# A nanobody against ribonuclease VapC, side chain by side chain

An arginine on a loop of the target, ribonuclease VapC from Verrucomicrobiota, marks this site, beside helices bearing both charged and hydrophobic side chains. The structures are computed, and every effect comes from comparing modelled interfaces, not from measurement.

Target: MIGCLLDTGPLVTLLDRAEPEHASVSNFLSHFQGYRLLTTGAVITEAFHFLSDVREGPERLVSFLAESATEVYDAFGPAALSTAARLMAKYADRPMDFADATLVWLAEQTGTDRVLTLDRRGFRAYRFGRSRRFHLVLDA

Starting nanobody: QVQLVESGGGLVQPRGSLRLSCAASGFTISKNDMSWYRQAPGKEREMVSTIWDDDISTNYSDSVKGRFTISRDNAKNTVYLHMNSLKPEDTAVYYCNALFLLPGPWGQGTQVTVSS

This is the structural model for those sequences.
């Protein structure tokens, strides 16, 4: 199975039908059978926040995570928090937010270099492991 | 076990009509955003239409707007695609799926062939 990190932007976009990139994100997902989605608790926390104003947004988020079998990693342990703080300092000029930092941490933990994100400027610049680049799956 | 069974395809003349059905099992369609997709020979699968879980909102690709109508029957756990004014360009295998089940599983689809 091909792993892909799931960022907050696409997650909210999937669940909010008013989002202009909804079709693009949905179309990507429809092309890959056996694809694995991976994300972190920080991303989920952010998604709950943004979906609080969407009709049944929190309930839709829970249903999506369950039915898509998205793997959610707890990124709140001391090592993950220390790594996130270091990354946020390194990329302060972007800036990198905490949820993005936890996805870079997850890339290091799993070796996953594919990311589903709408933050192209950020993820083109971020590196993990021994200066590995992300593959942004929505890039044409 | 999640299953999607598409049916109702066939050979039809241009400007003809067809009604496709998608019977779902293993999950409840009423709480999902349901979509029809199609895949023409040599092309990537593309979204055709979506019906949202609010029972009001629908969306159509530009190529089918005004010709196709998506609907559902929650009591039968079934989604429909009414296709009118069919064109040779509509020739494809048609699939249904739920947004929350992506990237899969997928059904076998139902073939629609519009003769030229």
């Amino acid at each position: 199975m091909i792993g892909c990190l799931l960022d907050t932007g696409p997650l909210v976009t999937l669940l909010d039908r008013a989002e202009p990139e909804h079709a693009s994100v949905s179309n990507f997902l429809s092309h890959f059978q056996g694809y694995r989605l991976l994300t972190t608790g920080a991303v989920i926390t952010e998604a709950f926040h943004f979906l609080s104003d969407v009709r049944e947004g929190p309930e839709r988020l829970v249903s999506f995570l369950a039915e898509s079998a998205t793997e959610v990693y707890d990124a709140f342990g001391p090592a993950a928090l220390s790594t996130a703080a270091r990354l946020m300092a390194k990329y302060a000029d972007r800036p990198m937010d905490f949820a993005d930092a936890t996805l870079v941490w997850l890339a290091e933990q799993t070796g996953t270099d594919r990311v589903l994100t709408l933050d192209r400027r950020g993820f083109r610049a971020y590196r993990f492991g021994r200066s590995r680049r992300f593959h942004l799956v929505l890039d044409a | 076990q999640v299953q999607l069974v598409e049916s109702g395809g066939g050979l039809v003349q241009p400007r003809g009509s067809l009604r496709l059905s998608c019977a779902a099992s293993g999950f409840t369609i009423s709480k999902n955003d349901m979509s029809w997709y199609r895949q023409a020979p040599g092309k990537e699968r593309e979204m055709v239409s979506t019906i949202w879980d609010d029972d009001i909102s629908t969306n159509y690709s530009d190529s089918v707007k005004g010709r196709f109508t998506i609907s559902r029957d929650n009591a039968k756990n079934t989604v429909y695609l009414h296709m009118n004014s069919l064109k040779p360009e509509d020739t494809a295998v048609y699939y249904c799926n739920a947004l929350f089940l992506l990237p899969g599983p997928w059904g076998q689809g139902t073939q629609v062939t519009v003769s030229s």

Numbering is sequential along each chain, not an antibody scheme. Mutated residues are always the nanobody's, and the residues they contact are the target's. Each variant is compared with its parent, the best design so far.

## CDR3 and the helical face

The first variant changes Trp52 to Ser, Phe100 to Ser and Pro103 to Leu. Trp52 rests against the target's Arg17 and His22, Phe100 against Leu15, Arg60, Ser63, Phe64 and Glu67, and Pro103 against Phe32. The modelled interaction gets stronger, making this the parent. Ser52 keeps Arg17, Ser100 hydrogen-bonds to Glu67, and Leu103 reaches Leu29, Phe32 and Leu37, plausibly filling that hydrophobic patch better than proline.

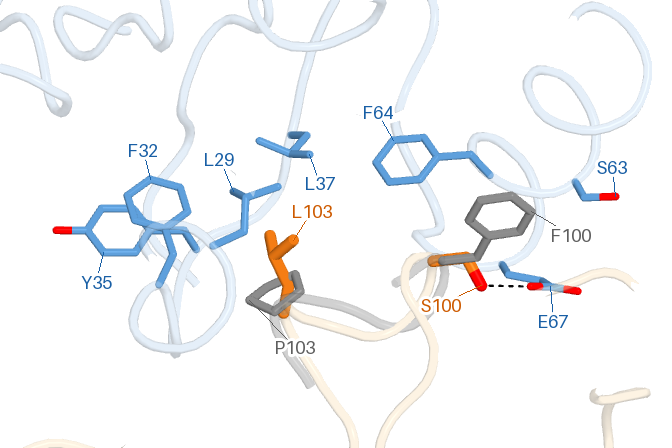
Phe100 to Ser and Pro103 to Leu near Leu29, Phe32, Leu37 and Glu67, with old side chains gray, new ones orange and target residues blue. These views use one predicted model apiece and draw its polar contacts as dashes; the text counts only contacts that most of the models share.

Next come Asp53 to Ser, Leu99 to Met and Leu103 to Pro. Asp53 forms salt bridges with Arg17, Arg55 and Arg60, Leu99 touches Leu14, and Leu103 covers the patch. Predicted binding is far weaker, with no reliable pose. Losing both a charge and hydrophobic coverage could explain it.

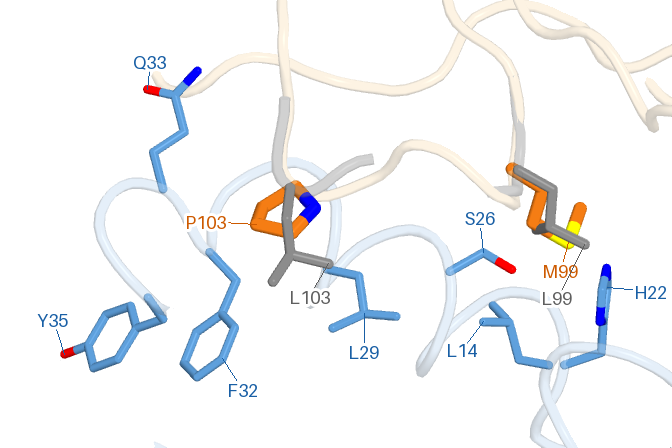
Leu99 to Met and Leu103 to Pro, overlaid on the parent's pose, near Leu14, Leu29 and Phe32.

Asn32 to Asp alters a hydrogen-bond partner of Glu67, while Ile56 to Ser and Ser57 to Asp alter residues without lasting contacts. This variant scores above the parent and replaces it. Asp32 only grazes Arg60, and Asp57 grazes Arg17. Extra negative charge may suit these arginines, though such faint contacts explain little.

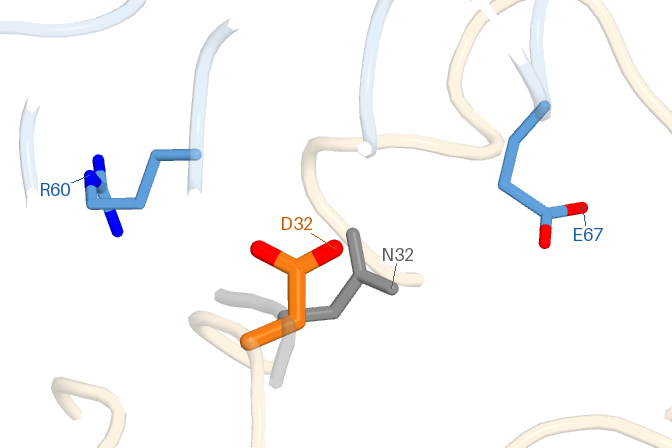
Asn32 to Asp near Arg60 and Glu67.

Asp32 to Asn, Ser52 to Trp, Ser100 to Phe and Leu103 to Pro restore starting residues. The outgoing side chains touch Arg60 (faintly), Arg17, Ser63 and Glu67, and the patch, respectively. The set is predicted to impair binding. Both aromatics regain their broad contacts, but Pro103 reaches only Phe32 and the nanobody's Asp33 loses Arg17, losses that may outweigh the added bulk.

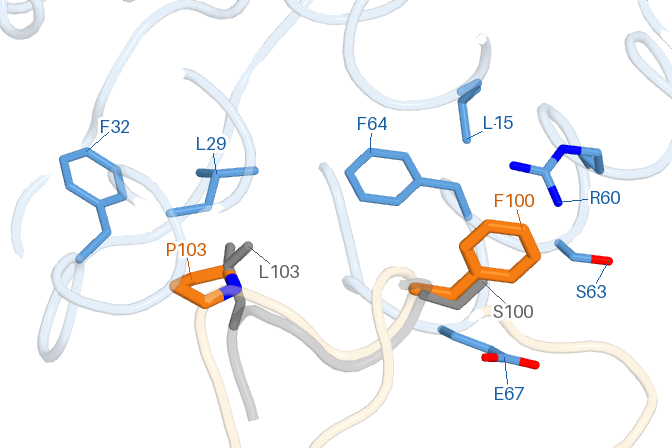
Ser100 to Phe and Leu103 to Pro near Leu15, Leu29, Phe32 and Phe64.

Asp53 to Glu lengthens a partner of Arg17 and Arg55, Leu101 to Met changes a contact with Glu67, and Leu103 to Gly removes the side chain on the patch. The result scores far below the parent and has no dependable pose. Uncovering the patch is a plausible cause.

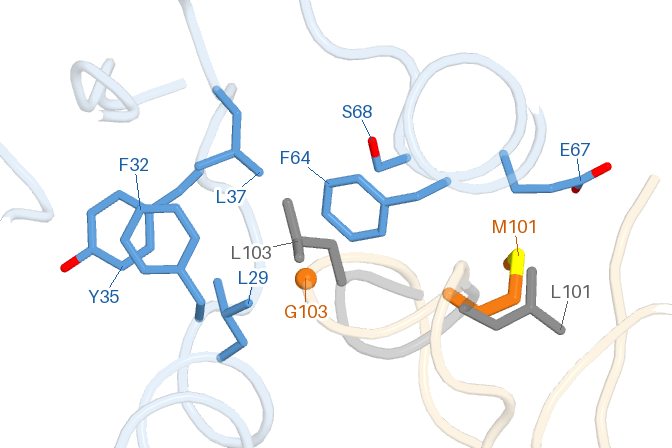
Leu103 to Gly and Leu101 to Met near Leu29, Phe32, Leu37 and Glu67.

Another variant combines Asp33 to Ser, Leu99 to Arg and Ser100 to Tyr. Asp33 pairs with Arg17 and Arg60, Leu99 lies on Leu14 and Leu15, and Ser100 meets Ser63 and Glu67. The modelled interaction gets much weaker, and placement becomes uncertain. An acid is lost and a charge lands among leucines, either of which could hurt.

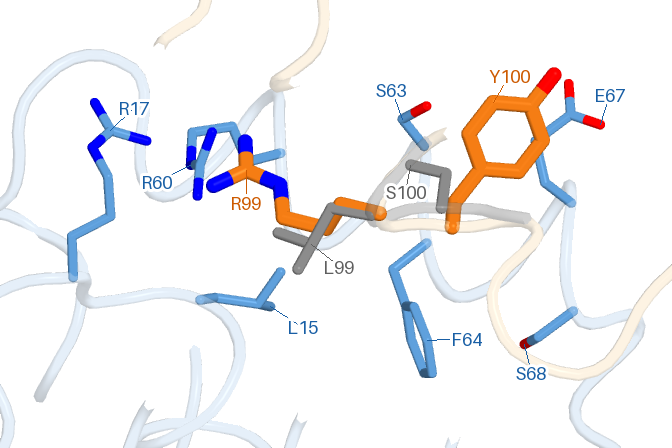
Leu99 to Arg and Ser100 to Tyr, overlaid on the parent's pose, near Leu15, Arg60 and Glu67.

Leu101 to Val shortens the residue against Glu67, and Leu103 to Lys puts an amine at the patch. The pair is predicted to impair binding severely, leaving no trustworthy pose. Burying lysine against Leu29, Phe32 and Leu37 would be costly, although valine may contribute.

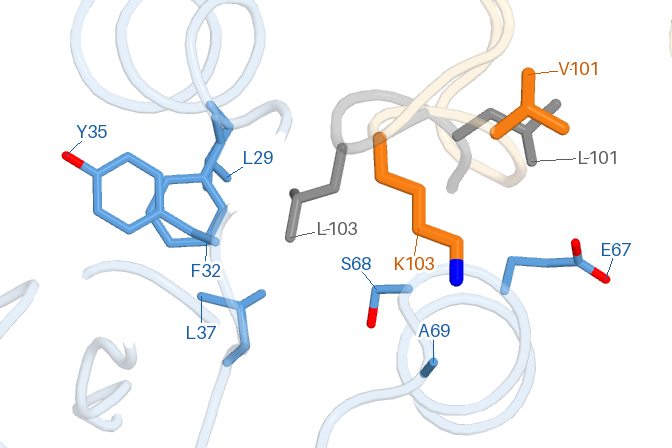
Leu103 to Lys and Leu101 to Val near Leu29, Phe32, Leu37 and Glu67.

## Glu67 and the arginines

Asp54 to Asn neutralizes a partner of Arg55, Leu99 to Phe enlarges the residue on Leu14 and Leu15, and Gly104 to Tyr adds a ring where glycine brushes Glu67. Predicted binding is much weaker, and no clear pose emerges. Crowding by the rings is one possibility.

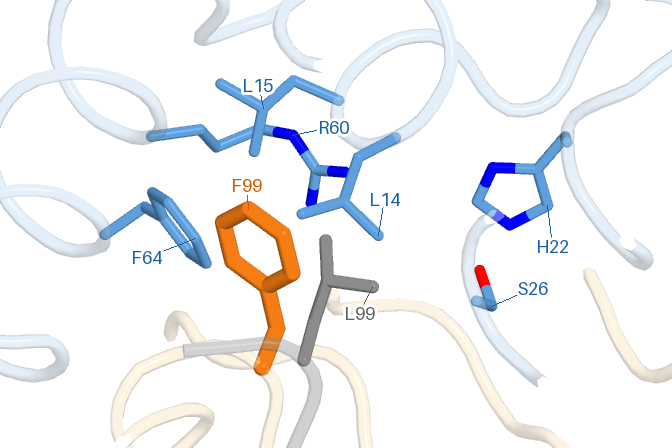
Leu99 to Phe, overlaid on the parent's pose, near Leu14, Leu15 and Phe64.

Asp55 to Gly comes with Gly104 to Arg. Asp55 has no stable contact, and Gly104 just skims Glu67. These mutations are predicted to improve binding and carry forward. Arg104 makes a salt bridge with Glu67 and a hydrogen bond to its backbone, the likeliest benefit. Gly55 stays out of contact, but the nanobody's Thr50 and Asp57 now bond with Arg17.

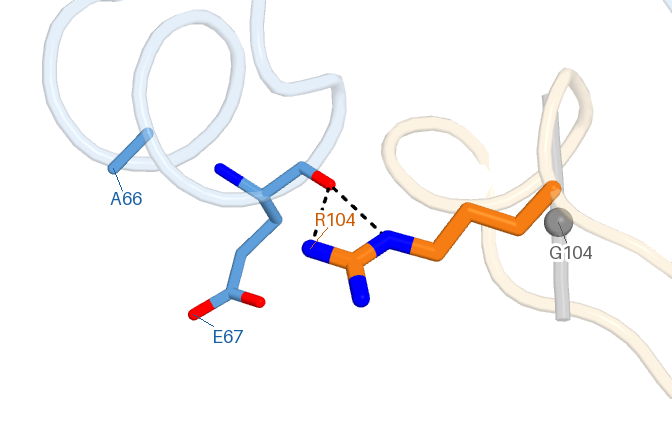
Gly104 to Arg near Ala66 and Glu67.

Now take Phe27 to His, Asp33 to Thr, Ile51 to Tyr and Arg104 to Glu. Phe27 and Arg104 contact Glu67, Asp33 bridges Arg17 and Arg60, and Ile51 grazes Arg17. The variant scores far below its parent, without a settled pose. Glu104 probably repels Glu67, and threonine cannot replace the salt bridges of Asp33.

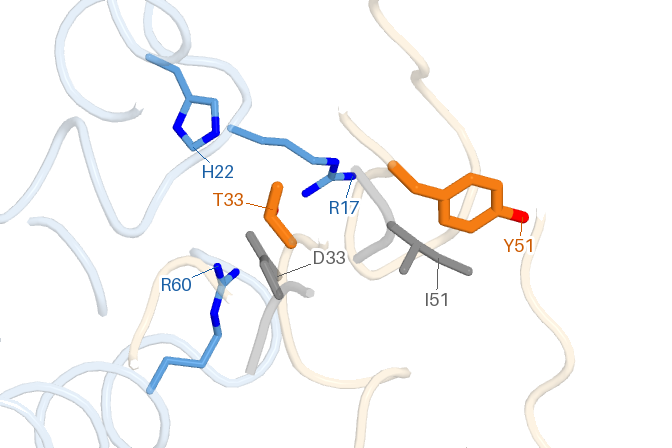
Asp33 to Thr and Ile51 to Tyr near Arg17, His22 and Arg60.

Asp33 to Pro, Asp53 to Glu and Leu103 to Asp change the contacts with Arg17 and Arg60, with Arg55, and with the patch, respectively. The modelled interaction gets far weaker, and the pose is unresolved. A carboxylate on the hydrophobic patch and a missing one beside Arg17 are both suspects.

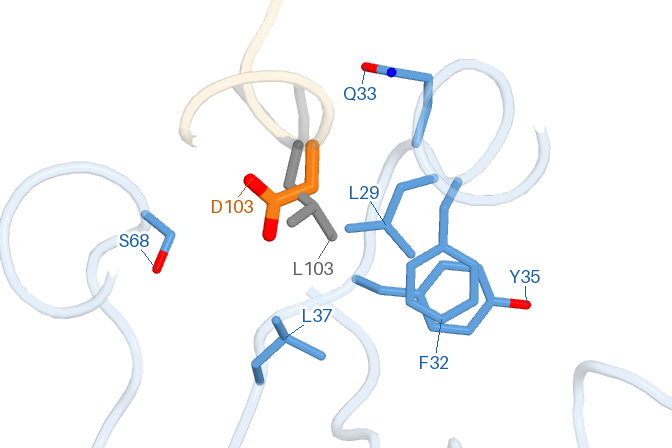
Leu103 to Asp, overlaid on the parent's pose, near Leu29, Phe32 and Leu37.

Phe27 to His, Lys31 to Val and Asp57 to Glu follow. Phe27 leans on Glu67, Lys31 brushes Arg60 and Ser63, and Asp57 pairs with Arg17. Predicted binding is far weaker. All three replacements keep those contacts, and only the hydrogen bond from the nanobody's Thr50 to Arg17 disappears, which hardly explains so large a drop.

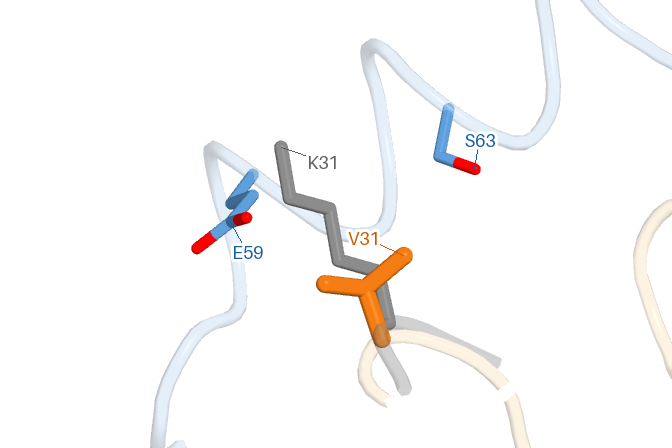
Lys31 to Val near Glu59 and Ser63.

Around Arg17, Ile51 to Glu, Ser52 to Asn and Asp57 to Tyr replace a glancing contact, a closer one and a salt bridge, joined by Leu99 to Phe at Leu14. Together they are predicted to impair binding greatly, with no credible pose. The lost salt bridge or the ring at 99 may be responsible.

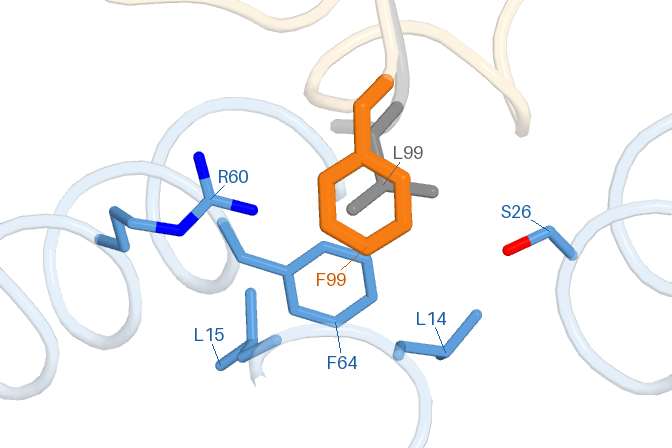
Leu99 to Phe near Leu14, Leu15 and Phe64.

## Across CDR2 and CDR3

Ser52 to Tyr, Leu99 to Met, Ser100 to Leu and Leu103 to Tyr alter residues touching Arg17, Leu14, Phe64 and Glu67, and the patch, respectively. This combination scores far below the parent, its placement uncertain. Large residues at 52 and 100 fit in the starting design, so suspicion leans toward 99 and 103.

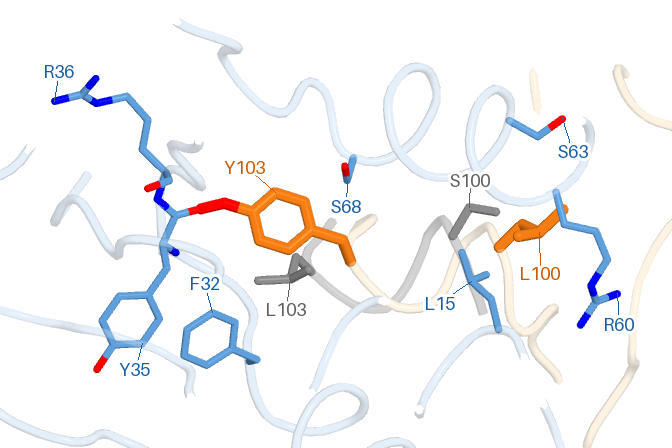
Leu103 to Tyr and Ser100 to Leu near Leu15, Phe32 and Ser63.

Phe27 to Ser, Ser100 to Lys and Arg104 to Lys all change contacts with Glu67, while Asp33 to Glu extends the partner of Arg17 and Arg60. The modelled interaction gets stronger, giving a new parent. Ser27 leaves the interface, both lysines lie against Glu67, and Lys104 keeps the salt bridge. Glu33 holds Arg17 and trades Arg60 for a hydrogen bond to His22. Longer reach and better charge matching may both help.

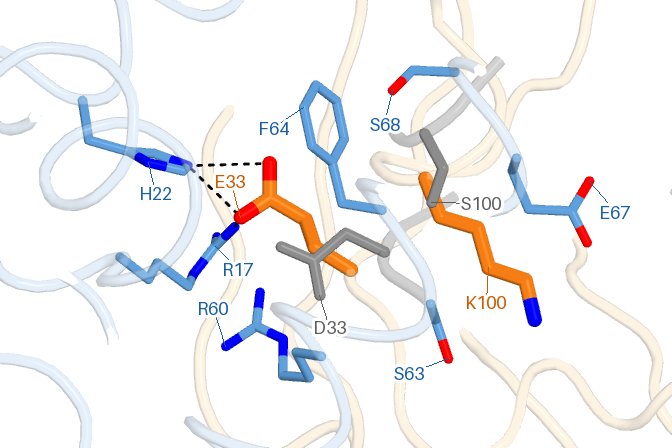
Ser100 to Lys and Asp33 to Glu near Arg17, His22, Ser63 and Glu67.

Then come Ser52 to Asp, Leu102 to Met and Leu103 to Phe. Ser52 touches Arg17, Leu103 covers the patch and Ser68, and Leu102 rests on Ser26 and Ser30 with a backbone hydrogen bond to Gln33. Predicted binding is weaker. Asp52 gains a salt bridge with Arg55 and Phe103 adds Phe64, but the Gln33 bond and Ser68 contact vanish, suggesting a shifted CDR3.

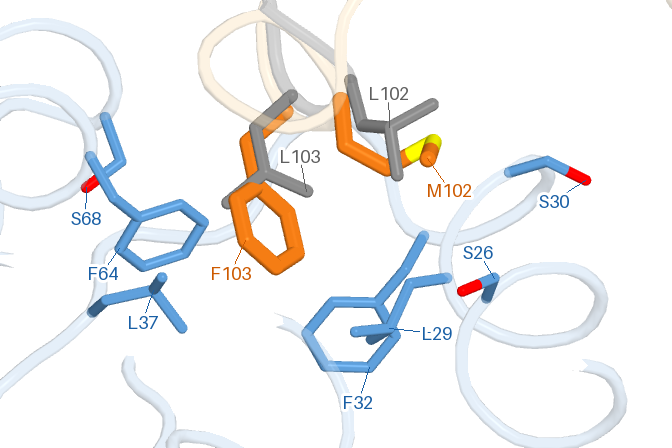
Leu103 to Phe and Leu102 to Met near Leu29, Ser30, Phe32 and Phe64.

Ser52 to Ala, Asp54 to Tyr and Leu102 to Phe change residues that contact Arg17, Arg55, and Ser26, Ser30 and Gln33, respectively. Predicted binding is essentially unchanged, so the parent stays. Ala52 still touches Arg17, Tyr54 lies against Arg55, and Phe102 meets Leu29 and Ser30 while keeping the Gln33 bond. The salt bridge at 54 appears replaceable.

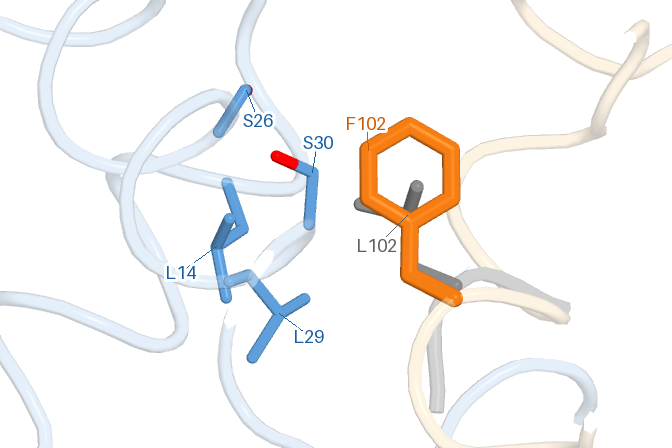
Leu102 to Phe near Ser26, Leu29 and Ser30.

## What the site asks for

The best design is the parent carrying Glu33, Lys100 and Lys104. It scores far above the start, with a confidently predicted interface.

Final nanobody: QVQLVESGGGLVQPRGSLRLSCAASGSTISKDEMSWYRQAPGKEREMVSTISDDGSDTNYSDSVKGRFTISRDNAKNTVYLHMNSLKPEDTAVYYCNALKLLLKPWGQGTQVTVSS

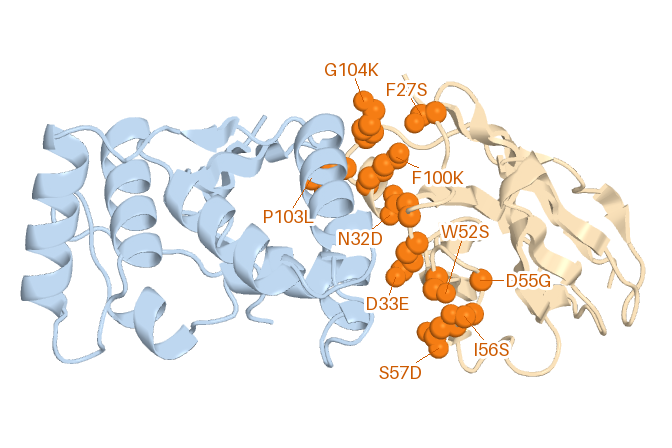
The final complex, with the target pale blue, the nanobody pale orange and side chains that differ from the start as orange spheres.

No mutation is tested alone, so each assignment is an inference. The predictions favor a hydrophobic CDR3 core: leucine at 103 on the target's Leu29, Phe32 and Leu37, leucine at 99 on Leu14 and Leu15, and leucine or phenylalanine at 102 with its backbone bonded to Gln33. Around that core they favor matched charges: a base at 104 and lysine at 100 beside Glu67, acids at 33 and 57 for Arg17, and aspartate at 53 for Arg55. A small residue suffices at 52.

The predictions disfavor combinations that replace Leu99 or Asp53, remove the acid at 33, put an acid at 104, or leave the patch at 103 uncovered or facing a charge.